# Reading a minibinder's interface with a ribosome-associated protein

The starting design is an 86-residue minibinder, modelled against an HPF/RaiA family ribosome-associated protein from Hydrogenophilus.

Target sequence: MEQPKEKKGWFGLRRTKSALKRLPIEVVCSESNAPLQPEVEGRFRRLIAQVKGRVAWTRIKLLDVRDETGVLMKRCVVQMRLRHSPQVVFAVTAHSAREALAEASARLERVLARRLQQSVPVGV

Starting binder: MEEKKVFESSEARINAVKEVLEKFNEVEATIQPLPDGRIAVTLRLPKSPKDEGNATIYRFLLPSKGITLEELEELYKNIQKAINSL

The two are predicted to dock like this:
Amino acid sequence: MEQPKEKKGWFGLRRTKSALKRLPIEVVCSESNAPLQPEVEGRFRRLIAQVKGRVAWTRIKLLDVRDETGVLMKRCVVQMRLRHSPQVVFAVTAHSAREALAEASARLERVLARRLQQSVPVGV
Amino acid sequence: MEEKKVFESSEARINAVKEVLEKFNEVEATIQPLPDGRIAVTLRLPKSPKDEGNATIYRFLLPSKGITLEELEELYKNIQKAINSL
């Protein structure tokens, strides 16, 4: 039943294609999290800027989910492709949106450090 | 309910796999299209929180011709089994 709502991704608001074409990052927030979209975009854009030229695109989703006991939680999904590399996906779930965002950004930093260290060319 | 949806194009198959992967916390996954058209999904499951060195690696291969909802449900169950076996 929830598939039709996912097709819009952004209930109530639409961004123009020209704005999306200028950013290597896409942010999709559930309706309850829509006010956080500028904070999400700014946080992850600053992080991606540290590795400029190596990220082909990034998509961040901020969703409402329920845990196995029915407690409402927030999930931040990170999808990213480095140039010439496979896509990476992970998710962080927390009790608040800001907690989920903070942990997801910290995790992305660790993922990038590991992948950039693995791709370091000559040094031996 | 009718016919299981089949994801045929490369983009549709990758997106369908990503939606399965998004349901799991603390799972770092890599999605790589292979030259023969299959999709390799690699999971990195660390053995403890914050342990950056020790991780169990699982690999799943998904078919090149199309992916059904039933195959996506199987992927979900297999990921859950991998997590539960930690």

The binder's first strand and the preceding loop run along a target strand, with binder Glu26, Ala29 and Ile31 forming backbone hydrogen bonds to target Ala91, Val89 and Gln87. The binder's first helix lies across the target's sheet, while several of its acidic side chains reach arginines on a target helix.

All structures and outcomes here are computed predictions, untested by experiment. Every edit is to the binder, and residues are the binder's unless marked as the target's.

## 1. Positions 28 and 44

Q: Glu28 packs against target Val111 and forms salt bridges with target Arg114 and Arg115; Arg44 also touches target Arg114. Does changing glutamate 28 to aspartate and arginine 44 to lysine improve binding?

A: No, predicted binding is far worse, with no reliable pose. Both charges survive, so shorter reach may be responsible.

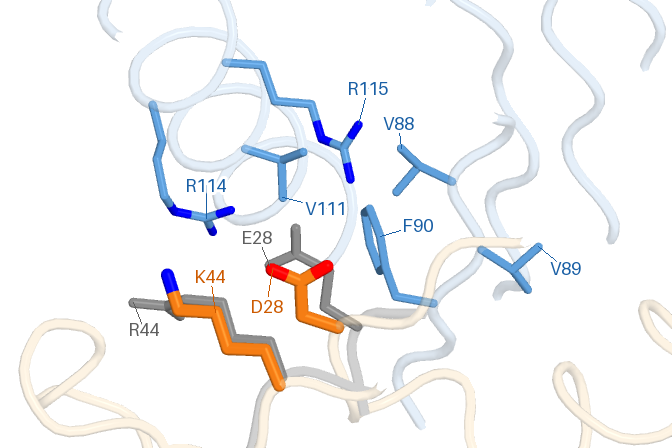
Glutamate 28 to aspartate and arginine 44 to lysine, with old side chains gray, new ones orange, and target residues, including Arg114 and Arg115, blue. Here and below, any dashes link polar atoms that lie close in one sampled model; the text follows the consensus of the predictions, so the two can differ.

## 2. Positions 24 and 27

Q: Phe24 grazes target Ala91, and Val27 grazes target Val89 through Ala91. Does changing phenylalanine 24 to lysine and valine 27 to isoleucine damage the interface?

A: Yes, predicted binding suffers badly, and the binder's placement becomes uncertain. Such light contacts do not explain the loss.

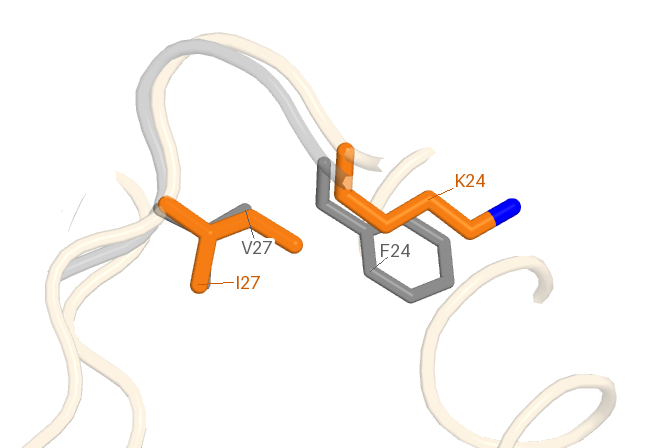
Phenylalanine 24 to lysine and valine 27 to isoleucine, with no target residue close enough to draw.

## 3. Positions 26 and 29

Q: Glu26 and Ala29 bond to the target strand, and Glu26 also pairs with target Arg107. How would glutamate 26 to leucine and alanine 29 to arginine change engagement?

A: They greatly weaken modelled engagement, leaving no convincing complex. Leucine cannot form the salt bridge, and arginine may crowd the paired strands.

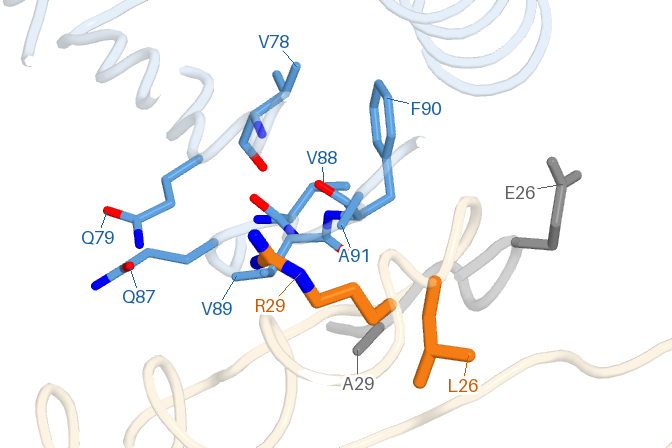
Glutamate 26 to leucine and alanine 29 to arginine, with target Val89 and Ala91.

## 4. Positions 21 and 52

Q: Leu21 brushes target Val89, and Glu52 forms a salt bridge with target Arg110. Do leucine 21 to histidine and glutamate 52 to leucine help binding?

A: No, predicted binding stays about the same, so neither edit is kept. His21 rests against target Val89, while Leu52 hardly reaches target Arg110. Gains and losses may cancel, or both may matter little.

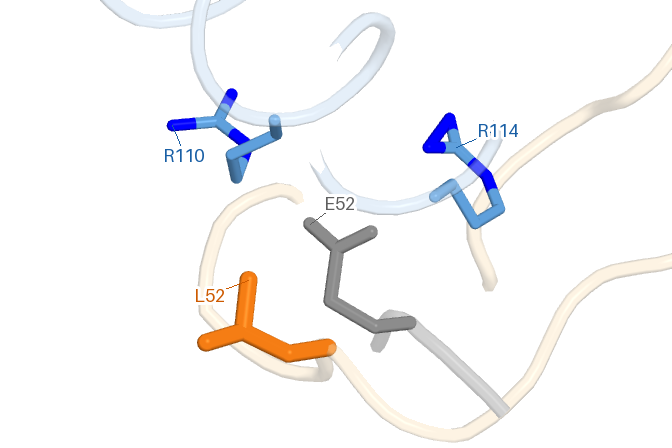
Glutamate 52 to leucine, with target Arg110 and Arg114.

## 5. Positions 28 and 29

Q: Glu28 pairs with target Arg114 and Arg115, and Ala29 bonds to target Val89. Do glutamate 28 to glutamine and alanine 29 to glutamate harm the interface?

A: Yes, binding is expected to suffer severely, and no dependable pose emerges. An acid one position along apparently cannot substitute, perhaps because neighboring strand side chains point in opposite directions.

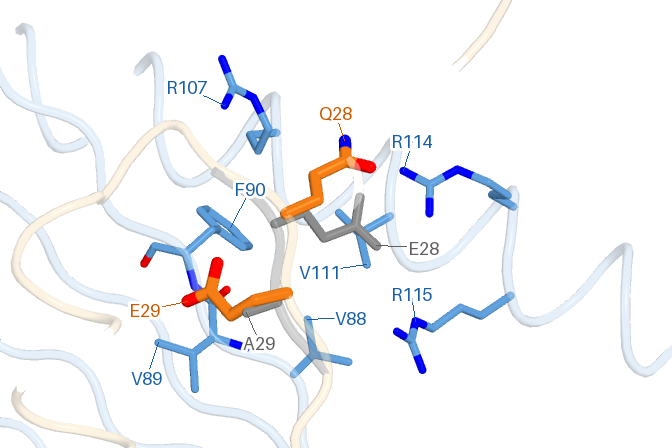
Glutamate 28 to glutamine and alanine 29 to glutamate, with target Val89, Arg114 and Arg115.

## 6. Positions 14 and 18

Q: Ile14 skims target Gln87, while Lys18 hydrogen-bonds to it and touches target Gln79. How would isoleucine 14 to arginine and lysine 18 to asparagine change engagement?

A: They weaken predicted engagement. Asn18 preserves lysine's contacts, but Arg14 sits near target Arg81, suggesting charge repulsion.

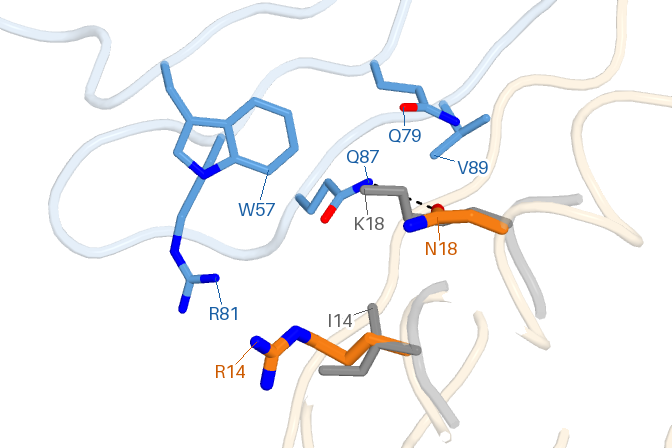
Isoleucine 14 to arginine and lysine 18 to asparagine, with target Gln79, Arg81 and Gln87.

## 7. Positions 19 and 29

Q: Glu19 has no lasting target contact, and Ala29 bonds to target Val89. Do glutamate 19 to glutamine and alanine 29 to leucine improve binding?

A: No, computed binding is much worse, without a trustworthy pose. Leucine may be too bulky to let the backbones meet.

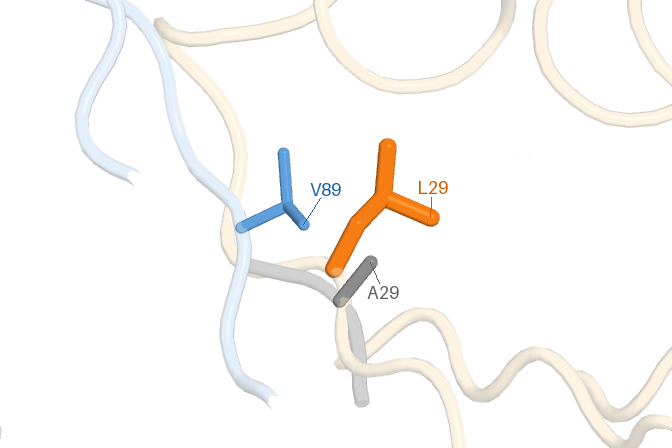
Alanine 29 to leucine, with target Val89.

## 8. Positions 8 and 15

Q: Neither Glu8, in a loop, nor Asn15, in the first helix, steadily touches the target. Do glutamate 8 to serine and asparagine 15 to aspartate damage the interface?

A: No, they are predicted to benefit binding, and this variant becomes the best design so far. Neither new residue holds a contact, and Glu52 lets go of target Arg110, so the contacts leave the gain unexplained.

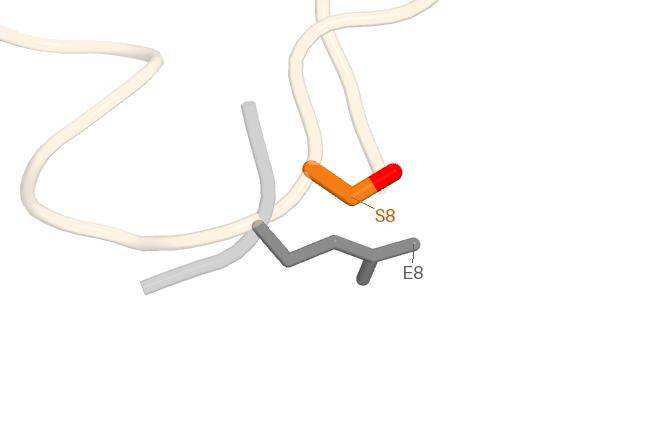
Glutamate 8 to serine, with no target residue close enough to draw.

## 9. Positions 25 and 28

Q: Loop residue Asn25 hydrogen-bonds to target Thr93, and Glu28 pairs with target arginines. How would asparagine 25 to serine and glutamate 28 to glycine change engagement?

A: Modelled engagement falls sharply, with no clear pose. Glycine removes the charge and may loosen the strand, though serine could contribute too.

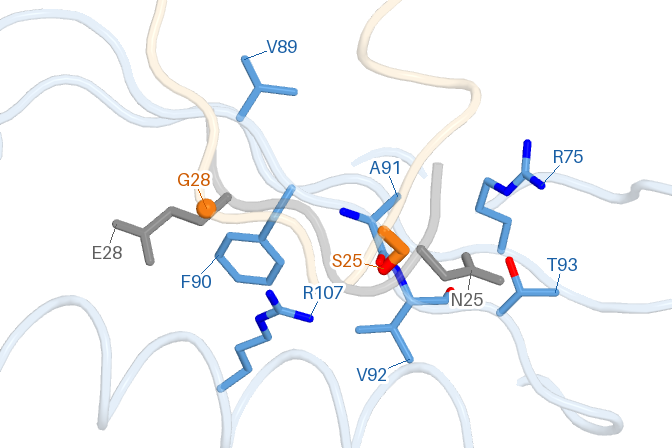
Asparagine 25 to serine and glutamate 28 to glycine, with target Phe90 and Thr93.

## 10. Positions 30 and 31

Q: Thr30 touches target Pro86 and hydrogen-bonds to target Arg115; Ile31 bonds to target Gln87. Do threonine 30 to glycine and isoleucine 31 to leucine help binding?

A: No, predicted binding is far worse. Leu31 keeps the backbone bond, but Gly30 only grazes the target. Lost threonine contacts and added flexibility may outweigh Glu52's return to target Arg110.

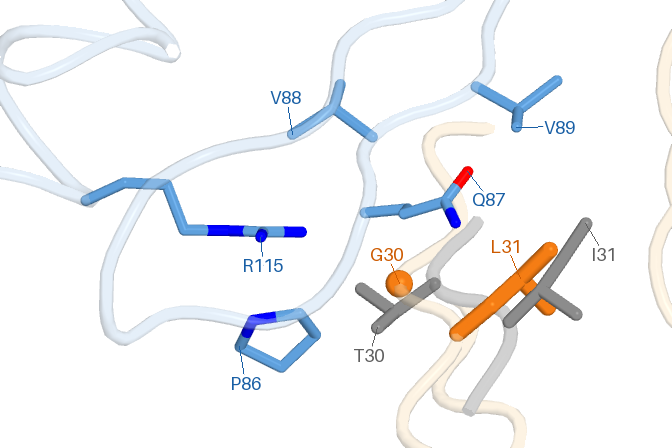
Threonine 30 to glycine and isoleucine 31 to leucine, with target Pro86, Gln87 and Arg115.

## 11. Positions 22 and 25

Q: Helix residue Glu22 pairs with target Lys61 and contacts target Arg75 and Val77; Asn25 bonds to target Thr93. Do glutamate 22 to isoleucine and asparagine 25 to aspartate harm the interface?

A: Yes, computed binding suffers heavily, and placement is uncertain. Losing the salt bridge is a plausible cause, though this variant cannot separate the edits.

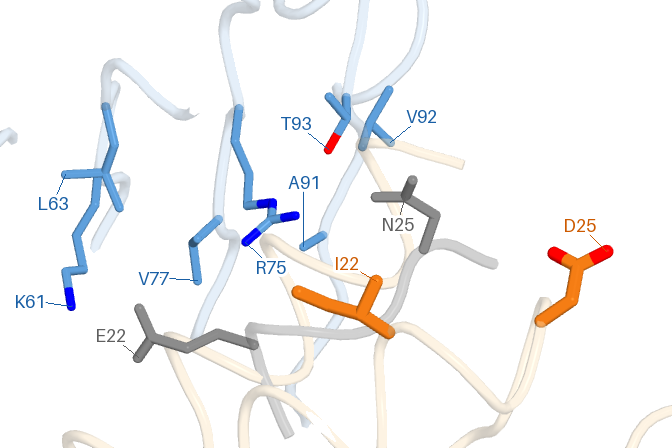
Glutamate 22 to isoleucine and asparagine 25 to aspartate, with target Lys61, Arg75 and Thr93.

## 12. Positions 25 and 31

Q: Asn25 bonds to target Thr93, and Ile31 to target Gln87. How would asparagine 25 to aspartate and isoleucine 31 to valine change engagement?

A: They strengthen predicted engagement, and both carry forward. Those bonds persist, Asp25 adds a salt bridge to target Arg75, and Lys18 and Leu21 settle against target Val89. The new charge pair probably helps, which makes Ile22 the likelier culprit in the previous variant.

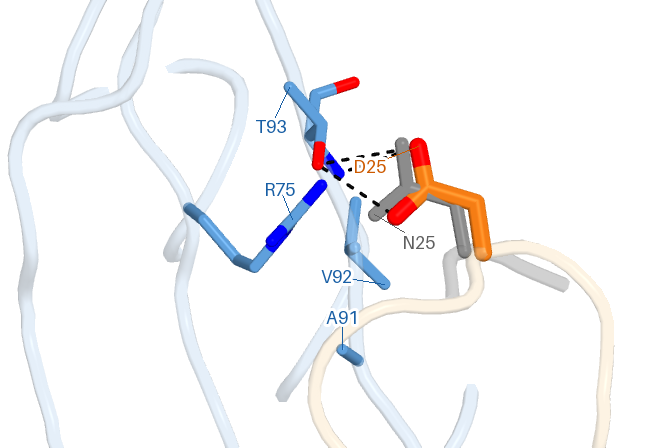
Asparagine 25 to aspartate, with target Arg75, Val92 and Thr93.

## 13. Positions 22 and 61

Q: Glu22 now contacts target Lys61, Val77 and Gln79, while Leu61, in the binder's third strand, has no steady target partner. Do glutamate 22 to leucine and leucine 61 to isoleucine improve binding?

A: No, modelled binding is much worse. Leu22 packs against target Val77, Val89 and Phe90, while Glu28 loses its salt bridge to target Arg115. Hydrophobic packing seems a poor replacement for glutamate's polar bonds.

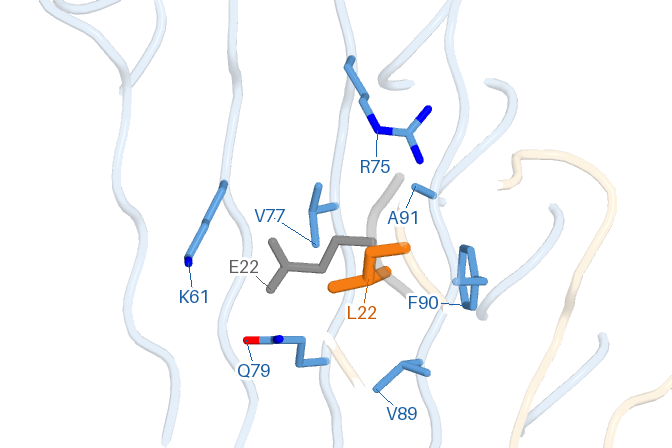
Glutamate 22 to leucine, with target Lys61, Val77 and Val89.

## 14. Positions 22 and 26

Q: Glu22 pairs with target Lys61, while Glu26 now only brushes target Ala91 and Arg107. Do glutamate 22 to aspartate and glutamate 26 to glycine damage the interface?

A: Yes, predicted binding suffers greatly, with no credible pose. Aspartate may fall short of the lysine, and glycine may slacken the loop.

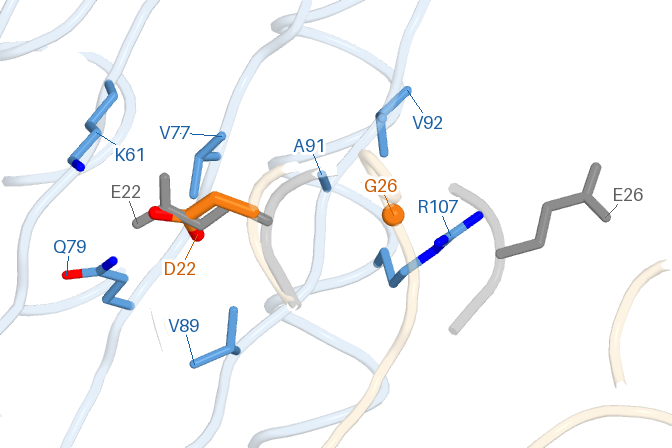
Glutamate 22 to aspartate and glutamate 26 to glycine, with target Lys61 and Arg107.

## 15. Positions 23 and 28

Q: Lys23 grazes target Arg75, and Glu28 pairs with target Arg114 and Arg115. How would lysine 23 to threonine and glutamate 28 to arginine change engagement?

A: They drastically weaken computed engagement, leaving the pose unresolved. The target's arginines probably repel Arg28.

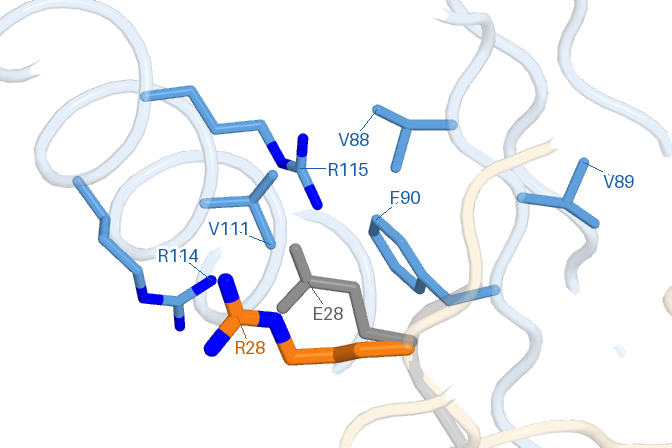
Glutamate 28 to arginine, with target Val111, Arg114 and Arg115.

## 16. Positions 5 and 22

Q: Loop residue Lys5 holds no target contact, while Glu22 pairs with target Lys61. Do lysine 5 to glutamate and glutamate 22 to arginine help binding?

A: No, expected binding is far worse, without a reliable complex. Reversing the charge at 22 likely turns attraction into repulsion.

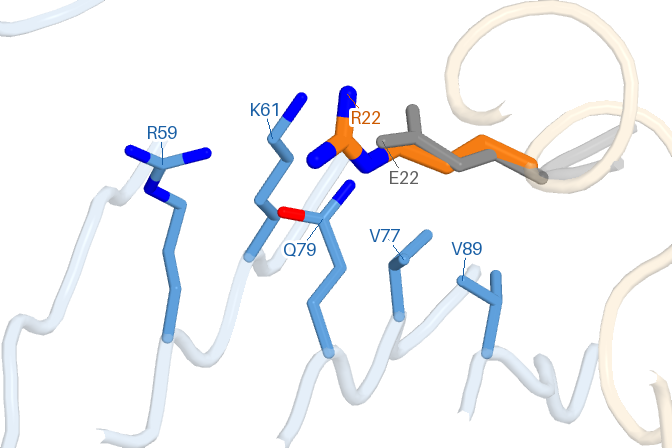
Glutamate 22 to arginine, with target Arg59 and Lys61.

## 17. Positions 26 and 46

Q: Glu26 lightly touches target Ala91 and Arg107, and loop residue Pro46 has no lasting target contact. Do glutamate 26 to aspartate and proline 46 to alanine harm the interface?

A: No, predicted binding benefits, making this the best design so far. Asp26 restores the backbone bond to target Ala91 and the salt bridge with target Arg107. The shorter acid may fit better here, although Ala46 could help indirectly.

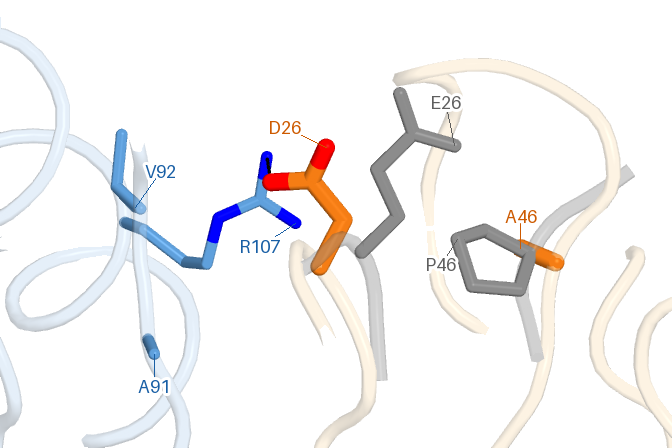
Glutamate 26 to aspartate and proline 46 to alanine, with target Ala91 and Arg107.

## 18. Positions 24 and 29

Q: Phe24 skims target Ala91, and Ala29 bonds to target Val89. How would phenylalanine 24 to tryptophan and alanine 29 to glutamate change engagement?

A: Modelled engagement drops steeply, and no firm pose appears. Every variant enlarging position 29 fares this way, suggesting crowding, though each carries a second edit.

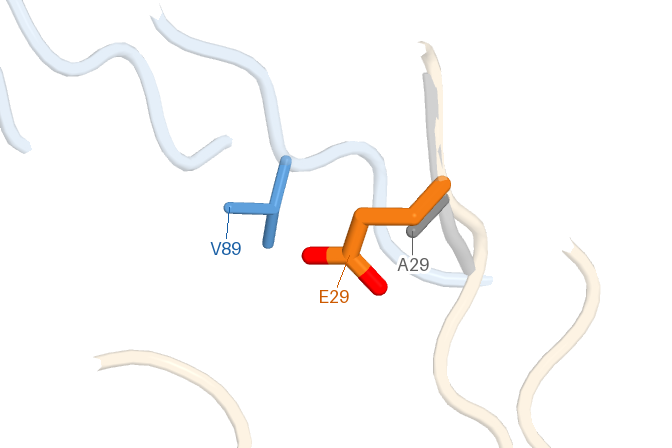
Alanine 29 to glutamate, with target Val89.

## 19. Positions 22 and 28

Q: Glu22 pairs with target Lys61, and Glu28 with target Arg114 and Arg115. Do glutamate 22 to aspartate and glutamate 28 to arginine improve binding?

A: No, predicted binding is far worse, with placement again uncertain. Shortening one acid and reversing the other's charge probably disrupts both anchors.

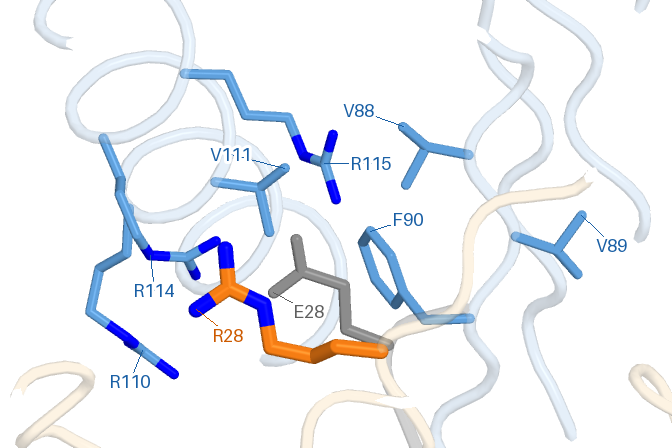
Glutamate 28 to arginine, with target Arg110, Arg114 and Arg115.

## What this target wants

The best design overall is variant 17, predicted to bind far better than the start. It carries Ser8, Asp15, Asp25, Asp26, Val31 and Ala46.

Final binder: MEEKKVFSSSEARIDAVKEVLEKFDDVEATVQPLPDGRIAVTLRLAKSPKDEGNATIYRFLLPSKGITLEELEELYKNIQKAINSL

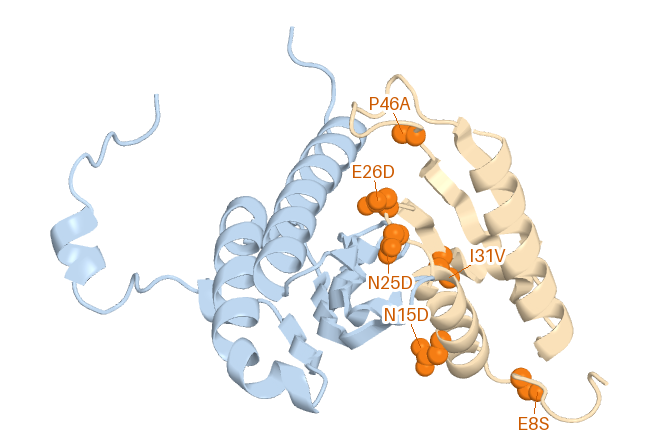
The final complex, with the target pale blue, the binder pale orange, and side chains that differ from the start as orange spheres.

The predictions favor a binder that extends the target's sheet, with positions 26, 29 and 31 bonding to the backbone of target Ala91, Val89 and Gln87. They favor a small alanine at 29 and accept valine or isoleucine at 31. Lys18 adds hydrogen bonds to target Gln79 and Gln87, and Gln32 rests against target Pro86.

Around that strand, they favor acids whose length matches the distance to the target's positive charges. Glutamate suits 22, reaching target Lys61, and 28, reaching target Arg114 and Arg115. Aspartate suits the loop, with 25 meeting target Arg75 and 26 meeting target Arg107.

Because the edits come in pairs, single-position lessons remain inferences. Still, the predictions argue against shortening, neutralizing or reversing the acids at 22 and 28, enlarging 29, replacing Phe24, placing glycine at 26, 28 or 30, or adding positive charge near target Arg81.